The target is UPF0235 protein GX298_08445, from Planctomycetota.

Target sequence: MSKRADKTADTSEVSPVPFARFTVKVVPGSSRTQCCGVHDGMMRIRLAAPPEKGKANKALIAYLAGLLSVKKNAVRILSGQAAPIKQIVVEGLDDATVTACLDRATS

Starting nanobody binder, numbered sequentially along the chain like the target: EVQLVESGGGQVETGGSLRLSCQASGSISSILLTAWFRQRPGKEREFVATIFNIDDYTTYGSSVKGRFTISRDNAKSTVYLQMNSLKPEDTAVYYCYAELERSRSWGQGTQVTVSS

Folding the sequences together gives this model.
Amino acid sequence: MSKRADKTADTSEVSPVPFARFTVKVVPGSSRTQCCGVHDGMMRIRLAAPPEKGKANKALIAYLAGLLSVKKNAVRILSGQAAPIKQIVVEGLDDATVTACLDRATS
Amino acid sequence: EVQLVESGGGQVETGGSLRLSCQASGSISSILLTAWFRQRPGKEREFVATIFNIDDYTTYGSSVKGRFTISRDNAKSTVYLQMNSLKPEDTAVYYCYAELERSRSWGQGTQVTVSS
Repeated sequence: MSKRADKTADTSEVSPVPFARFTVKVVPGSSRTQCCGVHDGMMRIRLAAPPEKGKANKALIAYLAGLLSVKKNAVRILSGQAAPIKQIVVEGLDDATVTACLDRATS
Repeated sequence: EVQLVESGGGQVETGGSLRLSCQASGSISSILLTAWFRQRPGKEREFVATIFNIDDYTTYGSSVKGRFTISRDNAKSTVYLQMNSLKPEDTAVYYCYAELERSRSWGQGTQVTVSS
């Protein structure tokens, strides 16, 4: 949705930092963690993790790091630590690469 | 909106040190990360270092790792770049950059010149 106003704010989609940034929505999971496809600009991820928030966030980071073939410390939750909708940053990848990897993982 | 003002640039001899400062004002609580970039003569702007506001995690470009340190002083709304063991190839305009959820801000830049 092009909510970018004709105001002076810089809302460029391309970040100059060597990180990819994308939004996930964590949904109640079953026995395994998996990508469930993009809806409303967010990758939905079914997360098989204990309800304790620290453990769920660690599981999400580990899952994404494995999926994207990066180290765990390259994946961070920038916002939404205690919410189902989270902003994720991944060091060392660009947005197109992450999108391609997540799309392939959706099956 | 966020405004960024760099300071601390100047001229220094090879092997010397400088500390750059980037003071932020405006909606500073909305900053997700702060970074330094540089533009060397005849080159494209390149990444130097980043610090994340949520946990102060830092990352560095390969050419500066081990020599430069980014840090943050929340009380002063200031991010620093400590540059040690400076080389002539570190000569550049250094830019502060802040990324917010829906916007980005750049400083005006500060010149660093490293003489032989």

Nothing here is measured: every structure and every effect on binding is a computational prediction.

## Variant 1

With p.Phe52Tyr + p.Thr59Trp, the binder is predicted to hold the target more firmly. Both substitutions sit in CDR2. The old Phe52 rests on the target's Phe19, Leu78 and Val89. Tyrosine keeps the last two, trades Phe19 for Arg76 and adds a hydrogen bond to Glu91. Next door, Thr59 hardly reaches the target, whereas tryptophan's broad ring covers its Pro18, Phe19 and Glu91.

The pose shifts, bringing binder Leu32 against target Gln87 and costing the binder's Phe37 and Tyr97 some contacts around target Pro16. Fuller aromatic coverage plausibly explains the gain, though we cannot divide the credit. This becomes our working design.

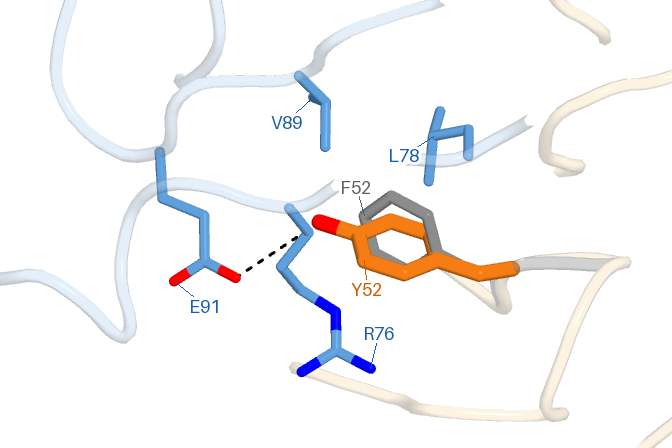
Here is p.Phe52Tyr by target Arg76, Leu78, Val89 and Glu91, with the old binder laid onto the new pose, the old side chain gray, the new one orange and the target blue. Only one of the repeated predictions is pictured each time, with dashes for its possible hydrogen bonds; a bond that most other predictions lack is treated as absent in the text.

## Variant 2

The p.Trp59Leu + p.Glu101Thr variant is one to drop, with far worse predicted binding. Leucine still touches target Phe19 and Glu91 but misses Pro18. In CDR3, position 101 keeps its backbone hydrogen bond to target Arg21, yet the shorter threonine no longer reaches Gln87. As the pose shifts, the earlier contacts around target Pro16 return, while binder Leu32 and Leu33 lose some of theirs. That looks like a poor exchange.

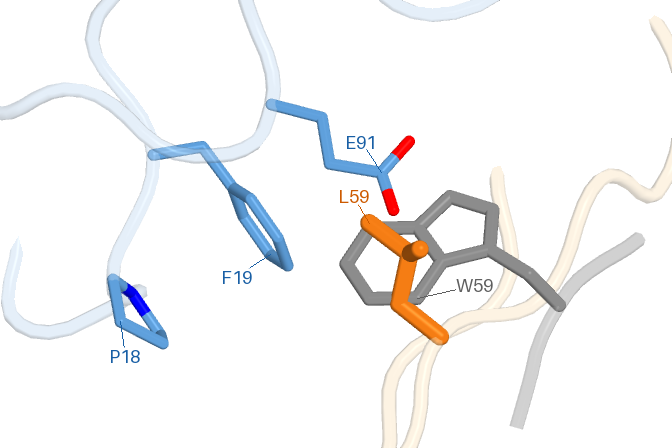
We see p.Trp59Leu beside target Pro18, Phe19 and Glu91.

## Variant 3

Variant p.Tyr57Trp + p.Glu101Ser, modelled against the target, shows a loss in affinity. In CDR2, Tyr57 lies against target Arg76. Tryptophan instead meets Phe19, Leu78 and Val89, with the binder in a different pose, and Ser101 holds no steady contact. So a larger ring finding hydrophobic partners does not guarantee a better complex. We keep the working design.

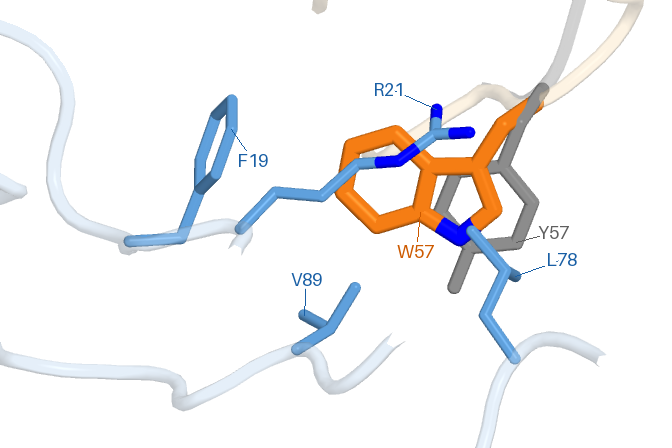
With the old binder laid onto the new pose, p.Tyr57Trp appears near target Phe19, Arg21, Leu78 and Val89.

## Variant 4

With p.Tyr57Phe + p.Tyr97Phe in place, predicted binding falls sharply. Each substitution removes just a hydroxyl, one from the ring against target Arg76, the other from a CDR3 ring that only grazes target Phe19. Yet no reliable pose emerges. The old contacts do not explain so large a loss, and we set the pair aside.

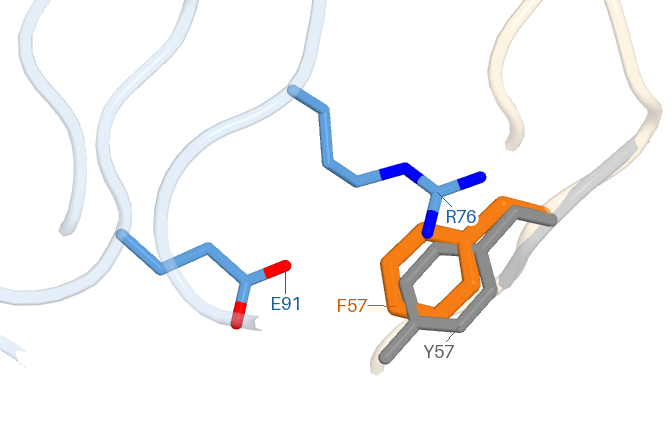
Laid onto the earlier pose, p.Tyr57Phe sits by target Arg76 and Glu91.

## Variant 5

With p.Tyr52Lys + p.Tyr57Phe, the binder is expected to hold the target much less firmly. It docks differently: Lys52 touches target Phe19 and forms a salt bridge with Asp95, while Phe57 leaves Arg76 for Phe19, Arg21, Leu78 and Val89. The new bridge apparently cannot make up for the arrangement the two tyrosines supported, so both tyrosines stay.

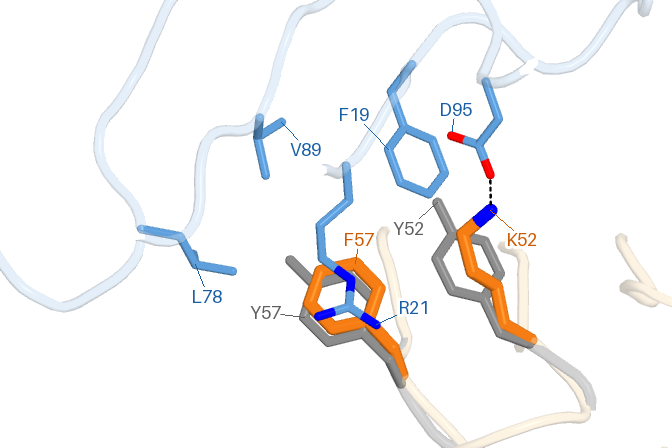
With the old binder laid onto the new pose, p.Tyr52Lys + p.Tyr57Phe appears among target Phe19, Arg21, Leu78, Val89 and Asp95.

## Variant 6

The p.Leu33Trp variant is a discard, predicted to bind far worse. Leu33, in CDR1, nestles against target Phe19, and with tryptophan there the binder finds no convincing pose. This substitution stands alone, so we can pin the loss on it. Leucine's size and shape probably suit a spot that cannot accommodate a rigid double ring.

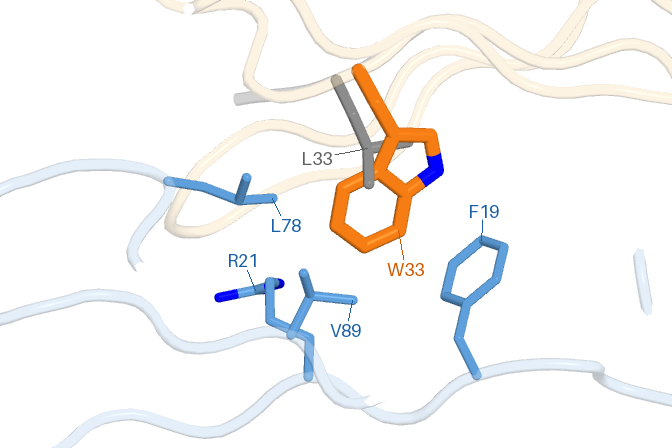
This is p.Leu33Trp near target Phe19, Arg21, Leu78 and Val89.

## Variant 7

Variant p.Tyr52Trp + p.Tyr57Arg brings a large loss in computed affinity, and its placement is uncertain. Tryptophan adds bulk and removes the hydroxyl that can bond to target Glu91. Arginine puts a positive charge where Tyr57 meets the target's positive Arg76. Either could be responsible, and neither goes forward.

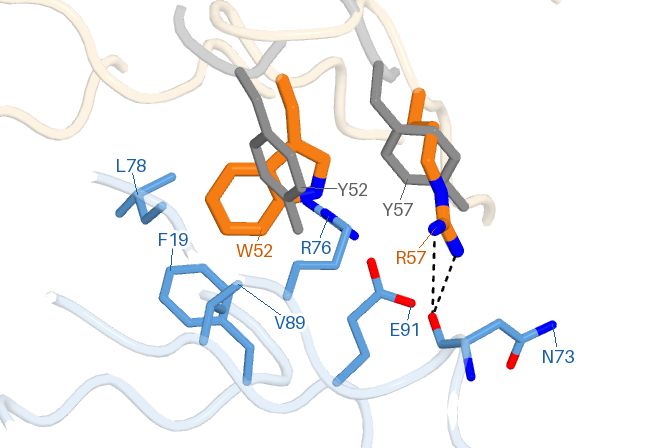
Around p.Tyr52Trp + p.Tyr57Arg are target Phe19, Asn73, Arg76, Leu78, Val89 and Glu91.

## Variant 8

With p.Glu99Gln in place, predicted binding drops steeply. Glu99, in CDR3, lies against target Arg21 and forms a salt bridge with it. Glutamine has nearly the same shape but no charge, and the binder no longer settles into a dependable pose. That is good evidence that the charge matters, so we retain the acid.

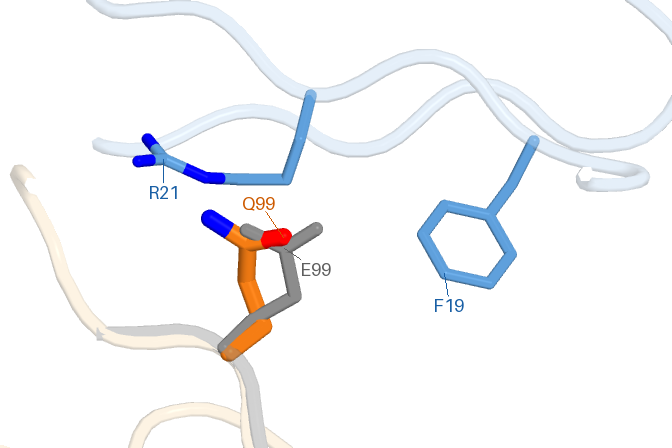
Laid onto the earlier pose, p.Glu99Gln faces target Phe19 and Arg21.

## Variant 9

With p.Trp59Thr + p.Arg102Tyr, the binder is predicted to hold the target less firmly. Threonine hydrogen-bonds to target Glu91 but gives up Pro18 and Phe19. Position 102, in CDR3, only brushes target Arg21 with either side chain. The pose shifts, and although binder Tyr97 gains target Phe19, binder Leu32 and Glu101 both leave Gln87. The missing tryptophan surface seems the likelier cause, and the working design stands.

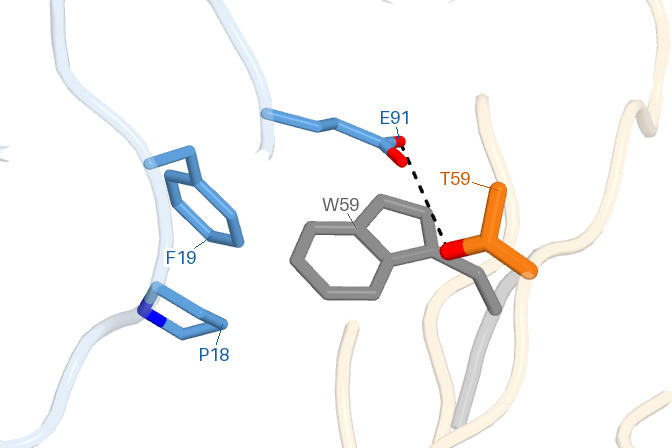
Here p.Trp59Thr sits beside target Pro18, Phe19 and Glu91.

## Variant 10

The p.Arg104Lys variant is a keeper, with better predicted binding. This CDR3 position stays positive, and both side chains make only glancing contact with target Asp95. The contacts offer no explanation for the gain. Lys104 joins the working design.

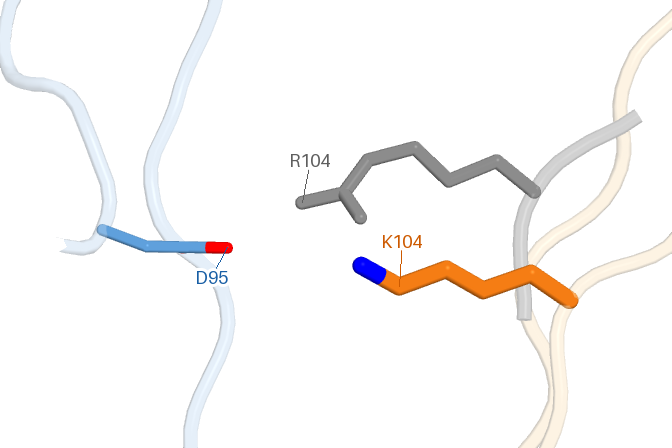
We see p.Arg104Lys near target Asp95.

## Variant 11

Variant p.Ile54Val + p.Glu99Asp, modelled against the target, shows a gain in affinity. Each side chain loses one carbon and keeps its job: Val54, in CDR2, still touches target Leu78, and Asp99 still bridges to target Arg21.

Elsewhere, binder Tyr52 loses its hydrogen bond to target Glu91, but the binder's framework Arg45 now lies against target Val14 and forms backbone hydrogen bonds with Ser15. Perhaps the shorter side chains let the framework settle onto that loop. We carry both forward, without knowing which matters more.

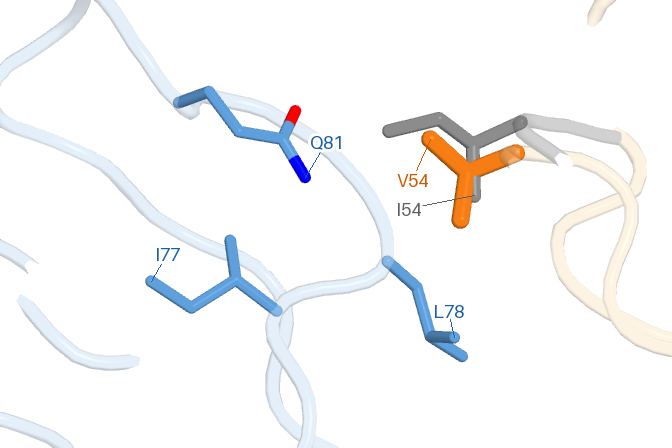
This is p.Ile54Val by target Ile77, Leu78 and Gln81.

## Variant 12

With p.Trp59Thr + p.Glu101Ile in place, predicted binding falls a long way. Isoleucine preserves the contacts of position 101 with target Arg21 and Gln87, but Thr59 scarcely reaches even Glu91. In the shifted pose, binder Phe37 meets target Pro18 and binder Tyr52 regains its hydrogen bond, while Arg45 lets go of the target loop. Suspicion again falls on removing Trp59, although that change is not isolated. We reject the pair.

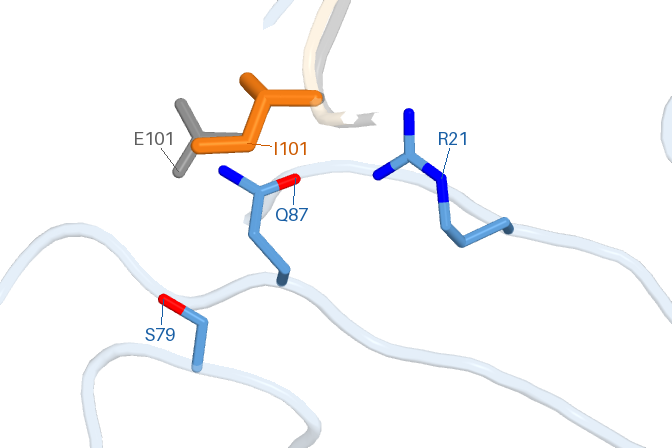
Here is p.Glu101Ile among target Arg21, Ser79 and Gln87.

## Variant 13

With p.Tyr57Lys, the binder is expected to hold the target less firmly. Lysine still touches target Arg76, but it replaces a neutral ring with a like charge, which probably repels. The binder's Arg45 also loses its hold on the loop. Binder Tyr52 bonds to target Glu91 again and binder Lys104 bridges to target Asp95, yet these do not compensate. Tyr57 stays.

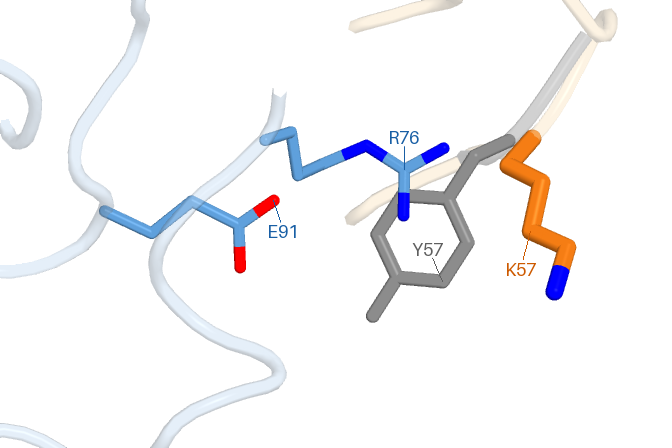
We see p.Tyr57Lys next to target Arg76 and Glu91.

## Variant 14

The p.Leu33Gln + p.Tyr97Leu variant goes no further, as it is predicted to bind far worse and has no trustworthy pose. Glutamine puts a polar amide where leucine meets target Phe19, and position 97 loses the ring that skims the same residue. A poorer match to that hydrophobic surface is a reasonable guess.

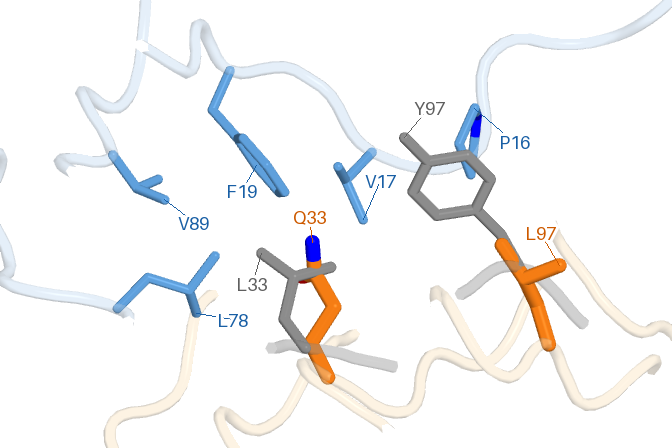
Around p.Leu33Gln + p.Tyr97Leu are target Pro16, Val17, Phe19, Leu78 and Val89.

## Variant 15

Variant p.Leu33Tyr + p.Asp99Tyr gives a large loss in computed affinity, with no clear docking position. It combines two things that have already fared badly alone: a bulky ring at position 33, by target Phe19, and removal of the acid facing target Arg21. Either might suffice, and we keep neither.

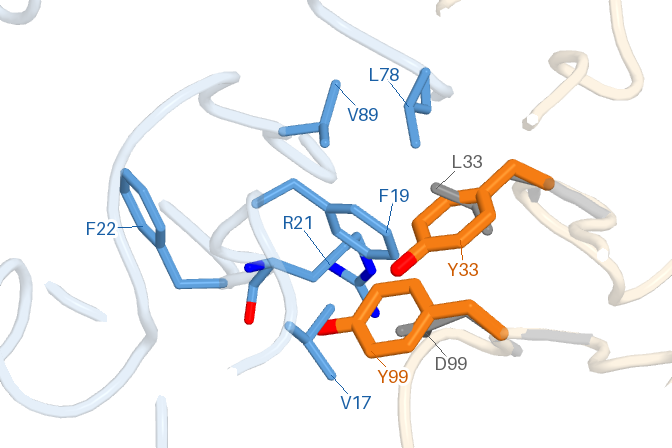
Laid onto the earlier pose, p.Leu33Tyr + p.Asp99Tyr appears near target Val17, Phe19, Arg21, Phe22, Leu78 and Val89.

## Variant 16

With p.Asp55Ser + p.Asp99Asn in place, predicted binding plunges and the pose becomes unreliable. Asp55, in CDR2, pairs with target Arg76, just as Asp99 pairs with target Arg21. Neutral replacements can form neither salt bridge. This fits what we know of position 99, but cannot tell us the separate worth of Asp55. Both acids remain.

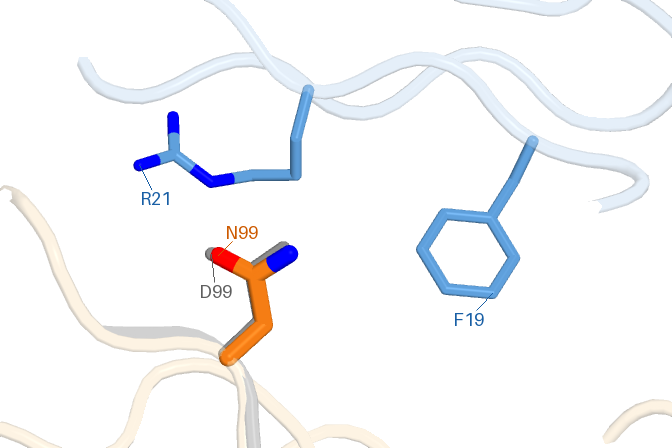
Laid onto the earlier pose, p.Asp99Asn faces target Phe19 and Arg21.

## Variant 17

With p.Leu32Ser, the binder is predicted to hold the target far less firmly. Leu32, in CDR1, fits against target Arg21, Leu78 and Gln87. Serine is small and polar, probably unable to fill that space, and no credible pose results. We keep the leucine.

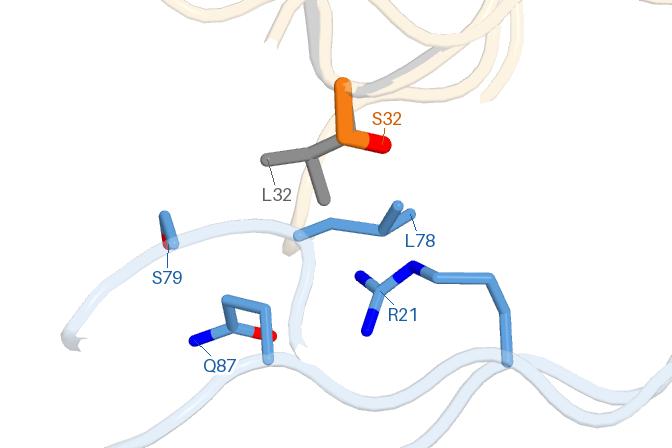
Laid onto the earlier pose, p.Leu32Ser sits by target Arg21, Leu78, Ser79 and Gln87.

## What the target wants

The best design is variant 11, which carries p.Phe52Tyr + p.Ile54Val + p.Thr59Trp + p.Glu99Asp + p.Arg104Lys. It is predicted to bind far better than the starting nanobody, with moderate confidence in the interface.

Final sequence: EVQLVESGGGQVETGGSLRLSCQASGSISSILLTAWFRQRPGKEREFVATIYNVDDYTWYGSSVKGRFTISRDNAKSTVYLQMNSLKPEDTAVYYCYADLERSKSWGQGTQVTVSS

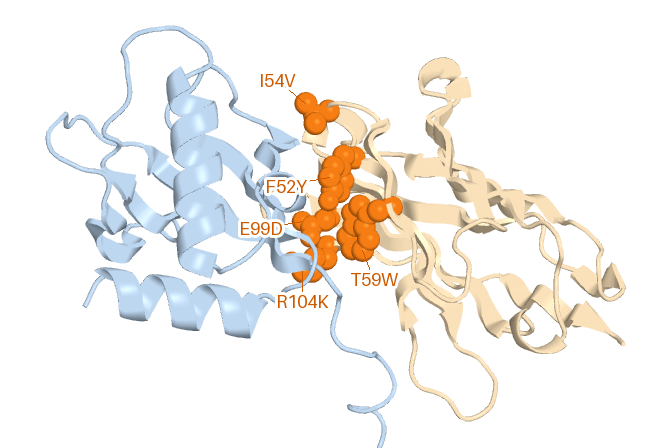
The whole final complex shows the target in pale blue, the binder in pale orange and the side chains that differ from the start as orange spheres.

The predictions favor a binder that covers the target's hydrophobic patch of Pro18, Phe19, Leu78 and Val89. That means leucines at binder positions 32 and 33, a small branched side chain at 54, and tyrosine at 52 and tryptophan at 59, though those last three are only tested alongside other changes.

They also favor partners for the target's two arginines. Arg21 wants an acid at binder position 99, with backbone hydrogen bonds from positions 100 and 101. Arg76 is met by binder Asp55 and Tyr57. At the edge, the binder's framework Glu44 and Arg45 hold the target loop from Glu13 to Ser15, and Lys104 is preferred for reasons the contacts leave open.

By the same predictions, avoid neutralizing position 99, putting a positive charge at 57, or replacing either CDR1 leucine with something much smaller, bulkier or more polar, and be wary of shrinking Trp59. Above all, a new salt bridge or hydrogen bond is not expected to help if it costs the packing that holds the pose together.